The target was a DUF4440 domain-containing protein.

Target sequence: MDWVRFMNAGDVERLGSLFMPAAVWIPKDEPALEGWGAISGWFQRVFGSYQYQLSVSDPVVRFAGDWAVESARVLTIVAPLDGTESSTHNGAYTIIWRRRDDELWAIDRYIDDSG

Starting antibody Fv, numbered sequentially along each chain: VH: QVQLQQSGPGLVKPSGTLSLTCAVSGASISSDYLWSWVRQSPGRGLEWIGGIYYDFPAYYSPSLKSRVTMSVDQPKNQFSLHLTSVTAADTAVYYCARMSVSSSYWGQGTLVTVSS VL: DIQLTQSPSSLSVSVGDRVTITCRASQAIILFFAWYQQKPGKAPKLLLYAVSKLQSGVPSRFSGSGSGTDFTLTISSLQPEDFATYYCQHTGFTNFFGGGTKVEIK

A model of the two together, with the target as the first chain:
């Protein structure tokens, strides 16, 4: 899972290679982040203050031509870089993938949900 | 406040199954912490066996993965370790622990001897 | 999976000595790194977490540092109660330990 590895590394540049330019991230209980500009801004802010460790469970991927839908459960450890107490979050996500002209898959939509 | 109390037999025959239980008080087993088992062979280092978050699949050490099963008993607020096909190499002190990146709580330890 | 290699495996030292223990990870670690102390017959005790953060009740003579793949535990002036075995650990959803470093008298 490339996107999980890049999240765990705080690697905004490599995460960018996985997102469509017009991708939309729909966070749980927050306004949508539209386009890679808004999404990368969020990553830059949070990786400046936190380290993440994600563990994905029960991934299901369904293909329909140039589209795929991935859903999974996820545990996330969020650790402040200043060493204060970390938190662990139990959640779920849905990713809508789209196949690009170069045959690589990229994120069109990332949707946080409660599972 | 958080206390982990171990139970289970201290003697297991070769090729049998090692079974240990950890009773938790002062916290809920369904909380988002890693409930782990760690062992230490006589005169050797610590070996993390695996851990479980309440409703997620367990995480197992690759070296033991084929022989280990962990489970949670939420009504009893307990978690358990089962290690199959034991040999003398599995003789160790076994600890249960609740782990996070900033804390850990440990059981009292149980010496399990694998002998005929 | 991250492998941790501690060195040295043992130290023979005197009270008052500065003690340095190193741990090398097979992959880069940012924050999910801890040190434990264990005395014979006792469960391990968490000393430091998040690379350098002292656990409550741990004396200030203990310090941790490091980045990338190289991490260090330092005891600035060894006390009699510090003779023990020390373990590094990568933390999180898995909790792999290093091989340990035994700190013993002389």
């Amino acid at each position: 899972m490339d996107w999980v590895r890049f999240m765990n590394a705080g690697d905004v540049e490599r995460l960018g290679s996985l997102f469509m330019p017009a991708a939309v991230w729909i966070p749980k209980d927050e306004p949508a982040l539209e386009g890679w500009g808004a999404i990368s801004g969020w990553f830059q802010r949070v990786f400046g203050s936190y380290q993440y460790q994600l563990s994905v469970s029960d991934p299901v991927v369904r293909f329909a031509g140039d589209w795929a839908v991935e859903s999974a459960r996820v545990l996330t450890i969020v650790a402040p870089l200043d060493g204060t107490e970390s938190s662990t979050h139990n959640g779920a996500y849905t990713i809508i993938w789209r196949r690009r002209d170069d045959e690589l898959w990229a994120i069109d939509r990332y949707i946080d949900d409660s599972g | 406040q958080v206390q982990l109390q171990q139970s289970g037999p201290g003697l297991v025959k070769p090729s049998g199954t090692l079974s240990l239980t950890c009773a938790v008080s002062g916290a809920s087993i369904s909380s988002d912490y890693l409930w782990s088992w760690v062992r230490q062979s006589p005169g050797r280092g610590l070996e993390w066996i695996g851990g479980i978050y309440y409703d997620f699949p367990a995480y197992y050490s690759p070296s033991l993965k084929s022989r280990v099963t962990m489970s949670v008993d939420q009504p009893k607020n307990q978690f358990s370790l089962h290690l199959t096909s034991v040999t003398a190499a599995d003789t160790a002190v076994y600890y249960c622990a609740r782990m996070s990146v900033s804390s850990s709580y440990w059981g009292q330890g149980t010496l399990v001897t694998v002998s005929s | 999976d991250i492998q941790l290699t501690q060195s040295p495996s043992s130290l023979s030292v005197s009270v008052g000595d500065r003690v340095t223990i190193t741990c090398r990870a097979s992959q880069a670690i940012i924050l999910f790194f801890a040190w434990y102390q264990q005395k014979p017959g006792k469960a391990p005790k968490l000393l430091l977490y998040a690379v350098s953060k002292l656990q409550s009740g741990v004396p200030s003579r203990f310090s941790g540092s490091g980045s990338g793949t190289d991490f260090t535990l330092t005891i600035s002036s060894l006390q009699p109660e510090d003779f023990a075995t020390y373990y590094c650990q990568h933390t999180g959803f898995t909790n792999f330990f290093g091989g340990g470093t035994k700190v013993e008298i002389k």

All structures and binding effects here are a prediction model's estimates, and none was measured.

The first design combined heavy-chain Y53N with light-chain F32K/Y49F/G92R. Y53 had rested on target L75, and F32 on target Q51, Y52, Q53, I77 and A79, while Y49 and G92 made only glancing contacts. For this variant, the interface was predicted to bind far worse than that of the parent, the best design so far. No reliable pose emerged, though losing two aromatic contacts was a plausible cause.

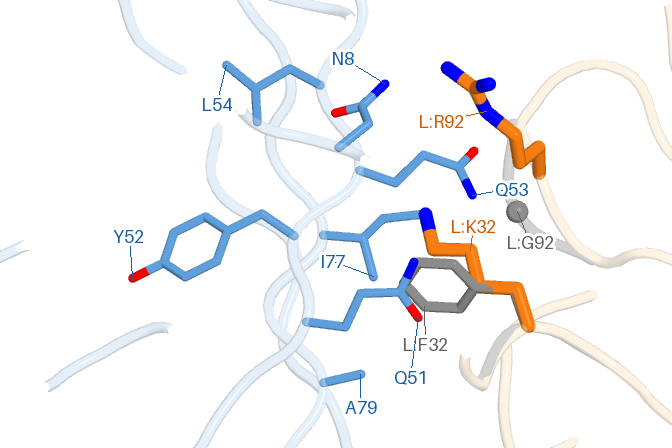
Light-chain F32K/G92R overlaid on the parent's pose near target Q51, Q53 and I77, with old side chains gray, new ones orange and target residues blue. These views use one predicted model apiece and draw its polar contacts as dashes; only those that persist from model to model count as bonds in the text.

The next design paired heavy-chain Y53F with light-chain K53T/G92S. In the parent, Y53 met target L75, K53 met target G83, and G92 grazed target Q53 and I77. In the model, these replacements appeared to compromise binding. F53 kept L75 and added target T88, T53 only brushed G83, and S92 pressed against Q53. Light-chain T91 and F93 lost their backbone hydrogen bonds to Q53, suggesting that even a small side chain between them could disturb the loop.

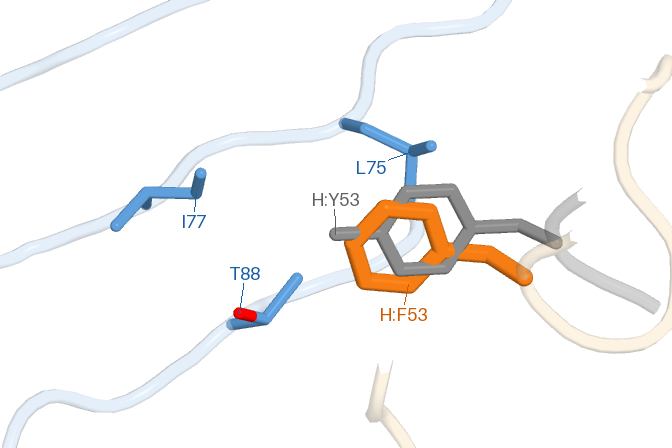
Heavy-chain Y53F beside target L75, I77 and T88.

Heavy-chain Y53E/Y59W/S102I came with light-chain L31R. Y53 had touched target L75, Y59 had hydrogen-bonded to target S55, S102 had skimmed target E85, and L31 had lain against target Q51, A79 and L81. Predicted binding went down sharply. The antibody could not be placed with confidence, but putting charges at two largely hydrophobic contacts may have been costly.

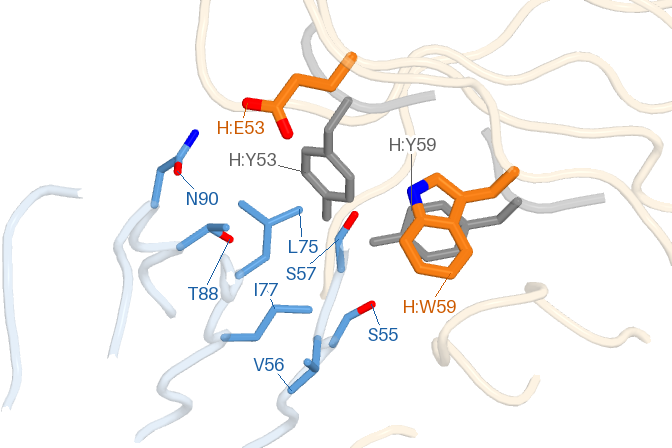
Heavy-chain Y59W/Y53E overlaid on the parent's pose near target S55, L75 and T88.

Light-chain L31P/A50L/F93Y changed all three light-chain loops. L31 had made a backbone hydrogen bond to target Q51, A50 had grazed target G83, and F93 had spanned target Q53 to S55 and L75 to I77. This variant was expected to bind far worse, and its pose was uncertain. Proline may have distorted the first loop, or the tyrosine hydroxyl may have fitted poorly against the target's strands.

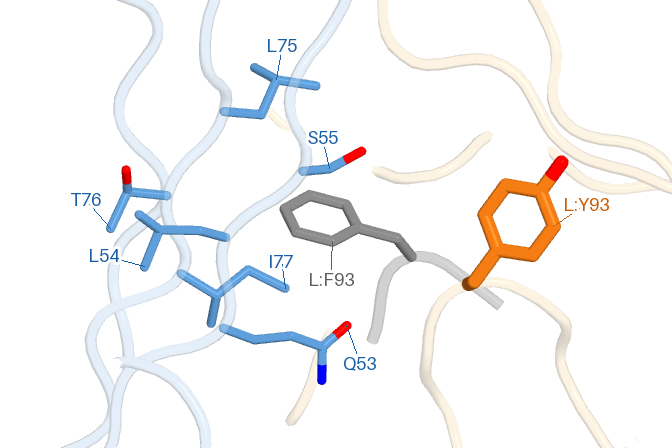
Light-chain F93Y overlaid on the parent's pose near target Q53, S55, L75 and I77.

Heavy-chain F56L was joined by light-chain K53V/F93K. F56 had covered target S57, R73, V74, L75 and N90, next to the patch under F93, while K53 sat against target G83. The set appeared to compromise modelled binding severely. There was no dependable pose to inspect, but removing two broadly contacting rings probably took away much of the packing.

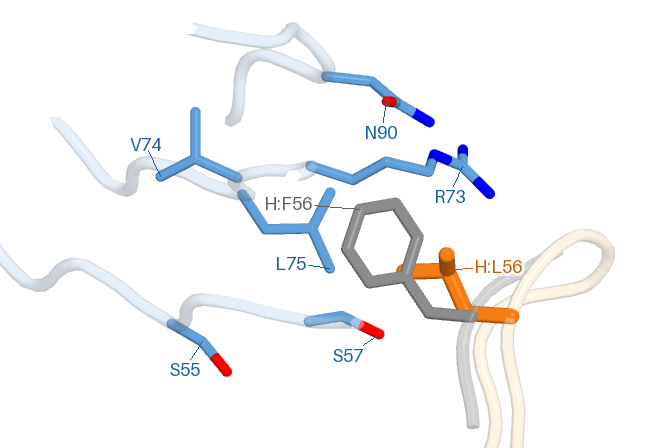
Heavy-chain F56L overlaid on the parent's pose near target S57, R73 and L75.

Light-chain L31I was tried alone, at the leucine that touched target Q51, A79 and L81. Predicted binding went up, and this design became the parent. Isoleucine kept the backbone hydrogen bond to Q51 and the contacts with Q51 and L81, though not A79, while heavy-chain V101 gained contact with target S86. Its branching close to the backbone may have steadied the loop.

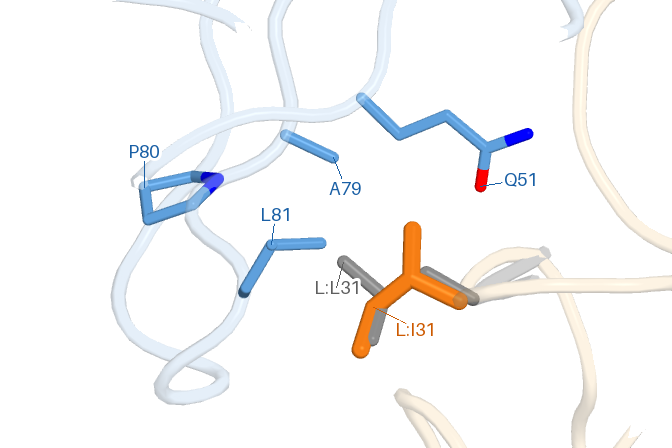
Light-chain L31I beside target Q51, A79 and L81.

Heavy-chain S102T added a methyl group to a residue with no lasting target contact. For this variant, the interface was predicted to bind about the same, so the parent stayed. Threonine only brushed target G83, T84 and E85, apparently too lightly to matter.

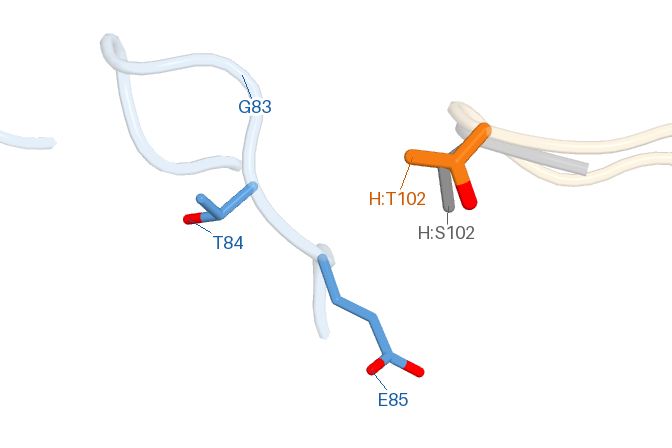
Heavy-chain S102T beside target G83, T84 and E85.

Light-chain T91S removed a methyl group from a residue with a backbone hydrogen bond to target Q53. In the model it appeared neutral, and it was not kept. Heavy-chain Y53 lost contact with target T88, but the bond to Q53 survived, presumably because it did not depend on the side chain.

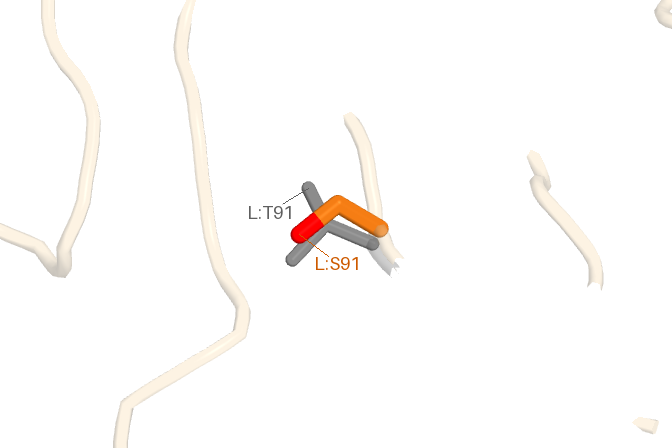
Light-chain T91S, with no target residue close enough to draw.

Heavy-chain D32E/M99L/S102T altered D32, which grazed target T88, and two residues without steady contacts. Computed binding stayed put, and so did the parent. E32 still grazed T88, L99 made no lasting contact, and T102 skimmed the target loop from G83 to S86. These conservative replacements probably lay too far out to count.

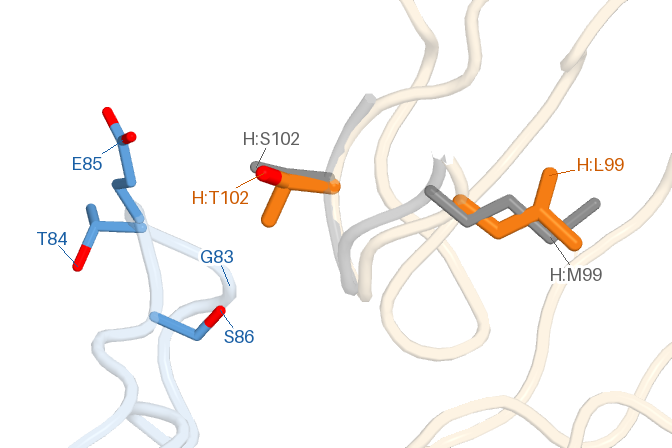
Heavy-chain S102T/M99L with target G83, T84, E85 and S86.

Heavy-chain D55G accompanied light-chain I30N/I31L. D55 had formed a salt bridge and a backbone hydrogen bond with target R73, and both isoleucines had touched target Q51. The interface was predicted to bind far worse. G55 kept only the backbone bond, N30 still met Q51, and L31 lost Q51 while holding target L81. Heavy-chain S31 gained a hydrogen bond to target N90, but packing against target S57 and T76 fell away. The missing salt bridge and the return to leucine were both likely contributors.

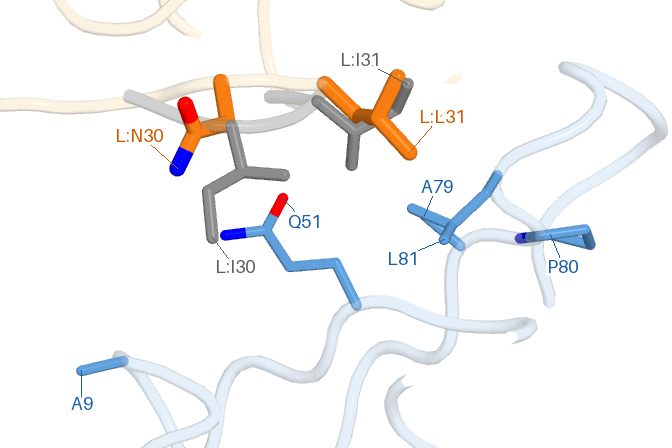
Light-chain I31L/I30N beside target Q51, A79 and L81.

Heavy-chain Y59F was combined with light-chain I29V/I30R/T91S. Y59 had hydrogen-bonded to target S55, I29 had lacked a steady contact, I30 had touched target Q51, and T91 had bonded to target Q53. Together they appeared to boost predicted binding, and all four were carried forward. F59 gave up the hydrogen bond and lay against both S55 and target L75. V29 gained a backbone bond to Q51, while R30 and S91 preserved the earlier contacts. Either the added hydrophobic packing or the new bond could have helped.

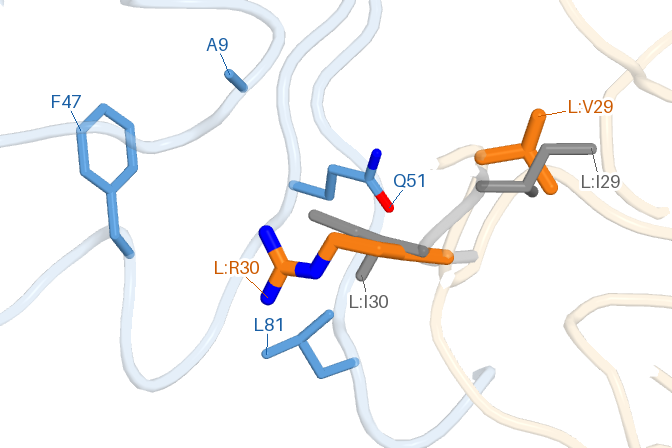
Light-chain I30R/I29V near target F47, Q51 and L81.

Heavy-chain F59Y and light-chain R30I/I31L restored three starting residues. F59 had contacted target S55 and L75, R30 target Q51, and I31 target Q51 and L81. Modelled binding dropped steeply. Y59 regained its bond to S55 but lost L75, and I30 still met Q51. L31 kept its backbone bond but shifted its packing from Q51 to target A79, and heavy-chain V101 lost target S86. This fitted the earlier preference for isoleucine at light-chain 31, although the other reversals may have contributed.

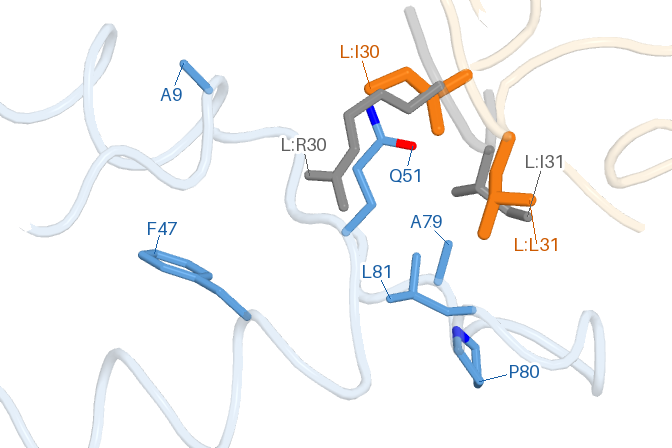
Light-chain I31L/R30I beside target Q51, A79 and L81.

Light-chain F32I/K53N/G92T came next. F32 had covered target Q51 to Q53, I77 and A79, K53 had hydrogen-bonded to the backbone of target D82, and G92 had grazed Q53. This variant was predicted to bind worse. I32 gained a backbone bond to Q51 but touched only Q51 and A79, and N53 bonded to target G83 instead of D82. T92 leaned on Q53, and light-chain F93 lost its backbone bond there. Reduced coverage and crowding near Q53 were plausible causes.

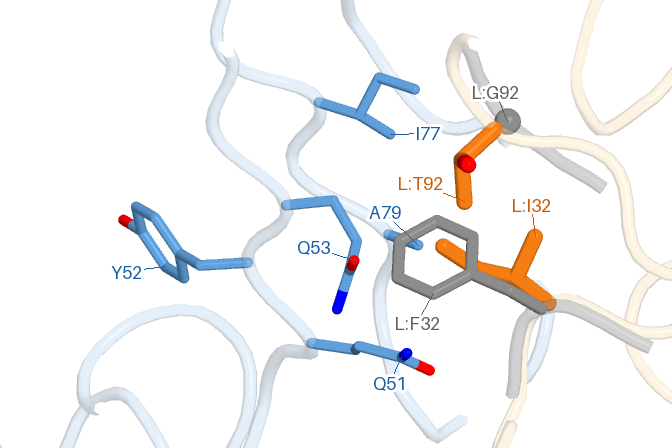
Light-chain F32I/G92T beside target Q51, Q53, I77 and A79.

Heavy-chain L34Q/A58P/S102T replaced three residues with no consistent target contact. In the model, the trio appeared to boost binding, and it became the parent. T102 settled against target E85, while Q34 and P58 stayed off the target. Heavy-chain S31 and D55 gained contacts with target N90, and light-chain I31 reached target A79. Since S102T had been neutral in an earlier parent, Q34 or P58 may have helped indirectly by shaping the loops.

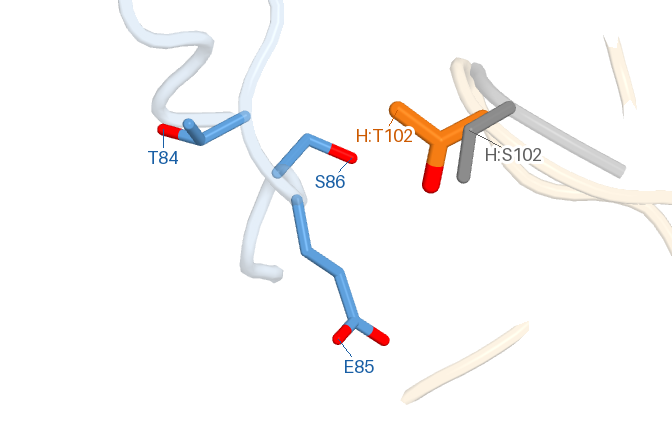
Heavy-chain S102T beside target T84, E85 and S86.

Heavy-chain Y33V/T102K went in with light-chain I31T/F32L. Y33 had grazed target E85 and T102 had rested on it, while I31 and F32 covered the patch around target Q51 and A79. Predicted binding went down a long way. K102 made a salt bridge with E85 and T31 added a hydrogen bond to Q51, but L32 lost target Y52, I77 and A79. Light-chain S91 and F93 also lost their backbone bonds to target Q53. The new polar contacts apparently could not offset these losses.

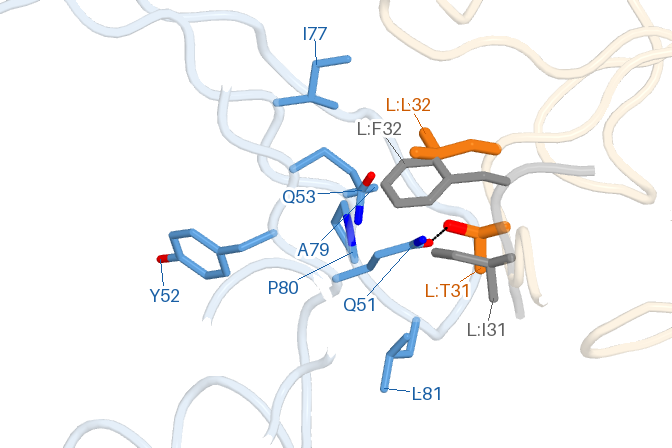
Light-chain F32L/I31T beside target Q51, Q53, A79 and L81.

Heavy-chain D55H/F56Y was paired with light-chain G92L. D55 had held target R73 and N90, F56 had covered target S55, S57 and R73 to L75, and G92 had skimmed target Q53 and I77. The interface was expected to bind worse. Y56 added hydrogen bonds to target S55 and V56, and L92 pressed against Q53 and I77. However, H55 lost the salt bridge to R73 and the bond to N90, and light-chain I31 lost its bond to target Q51 and contact with target L81. The lost charge or the bulk at light-chain 92 may have outweighed the gains.

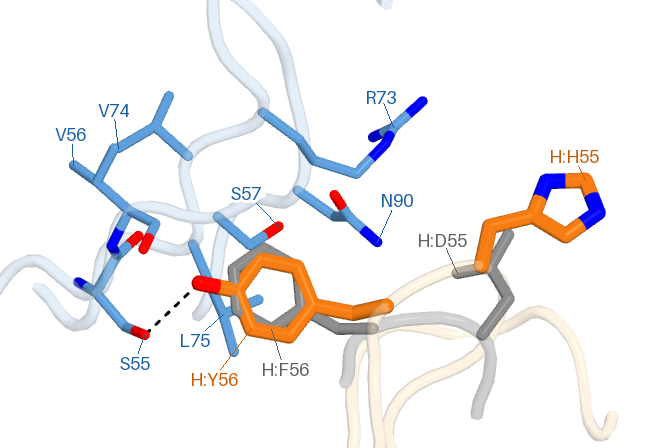
Heavy-chain F56Y/D55H beside target S55, V56, R73 and N90.

The best design overall carried heavy-chain L34Q/A58P/Y59F/S102T and light-chain I29V/I30R/L31I/T91S. It was predicted to bind far better than the start, with a confidently modelled interface.

Final sequence: VH: QVQLQQSGPGLVKPSGTLSLTCAVSGASISSDYQWSWVRQSPGRGLEWIGGIYYDFPPFYSPSLKSRVTMSVDQPKNQFSLHLTSVTAADTAVYYCARMSVTSSYWGQGTLVTVSS VL: DIQLTQSPSSLSVSVGDRVTITCRASQAVRIFFAWYQQKPGKAPKLLLYAVSKLQSGVPSRFSGSGSGTDFTLTISSLQPEDFATYYCQHSGFTNFFGGGTKVEIK

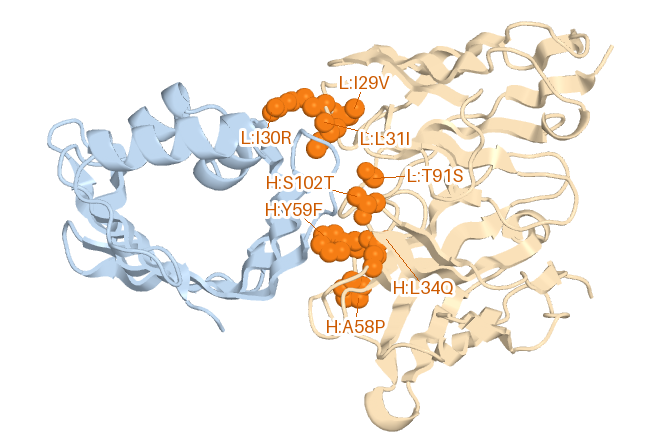
The whole final complex, with the target pale blue, the binder pale orange and side chains that differ from the start shown as orange spheres.

The predictions favored a binder that laid aromatic rings across the target's strands: light-chain F32 and F93 around target Q53 and I77, and heavy-chain Y53, F56 and F59 around target L75. They also favored an acidic heavy-chain D55 opposite target R73, and isoleucine at light-chain 31 against target Q51 and L81. That isoleucine was the only gain isolated by a single replacement, so the other preferences were inferred from combinations.

Backbone hydrogen bonds to target Q51 and Q53 seemed worth protecting, with serine or threonine acceptable at light-chain 91 and glycine preferred at 92. The predictions argued against adding a side chain at that glycine, shrinking or charging the central rings, and trading hydrophobic coverage for extra polar contacts.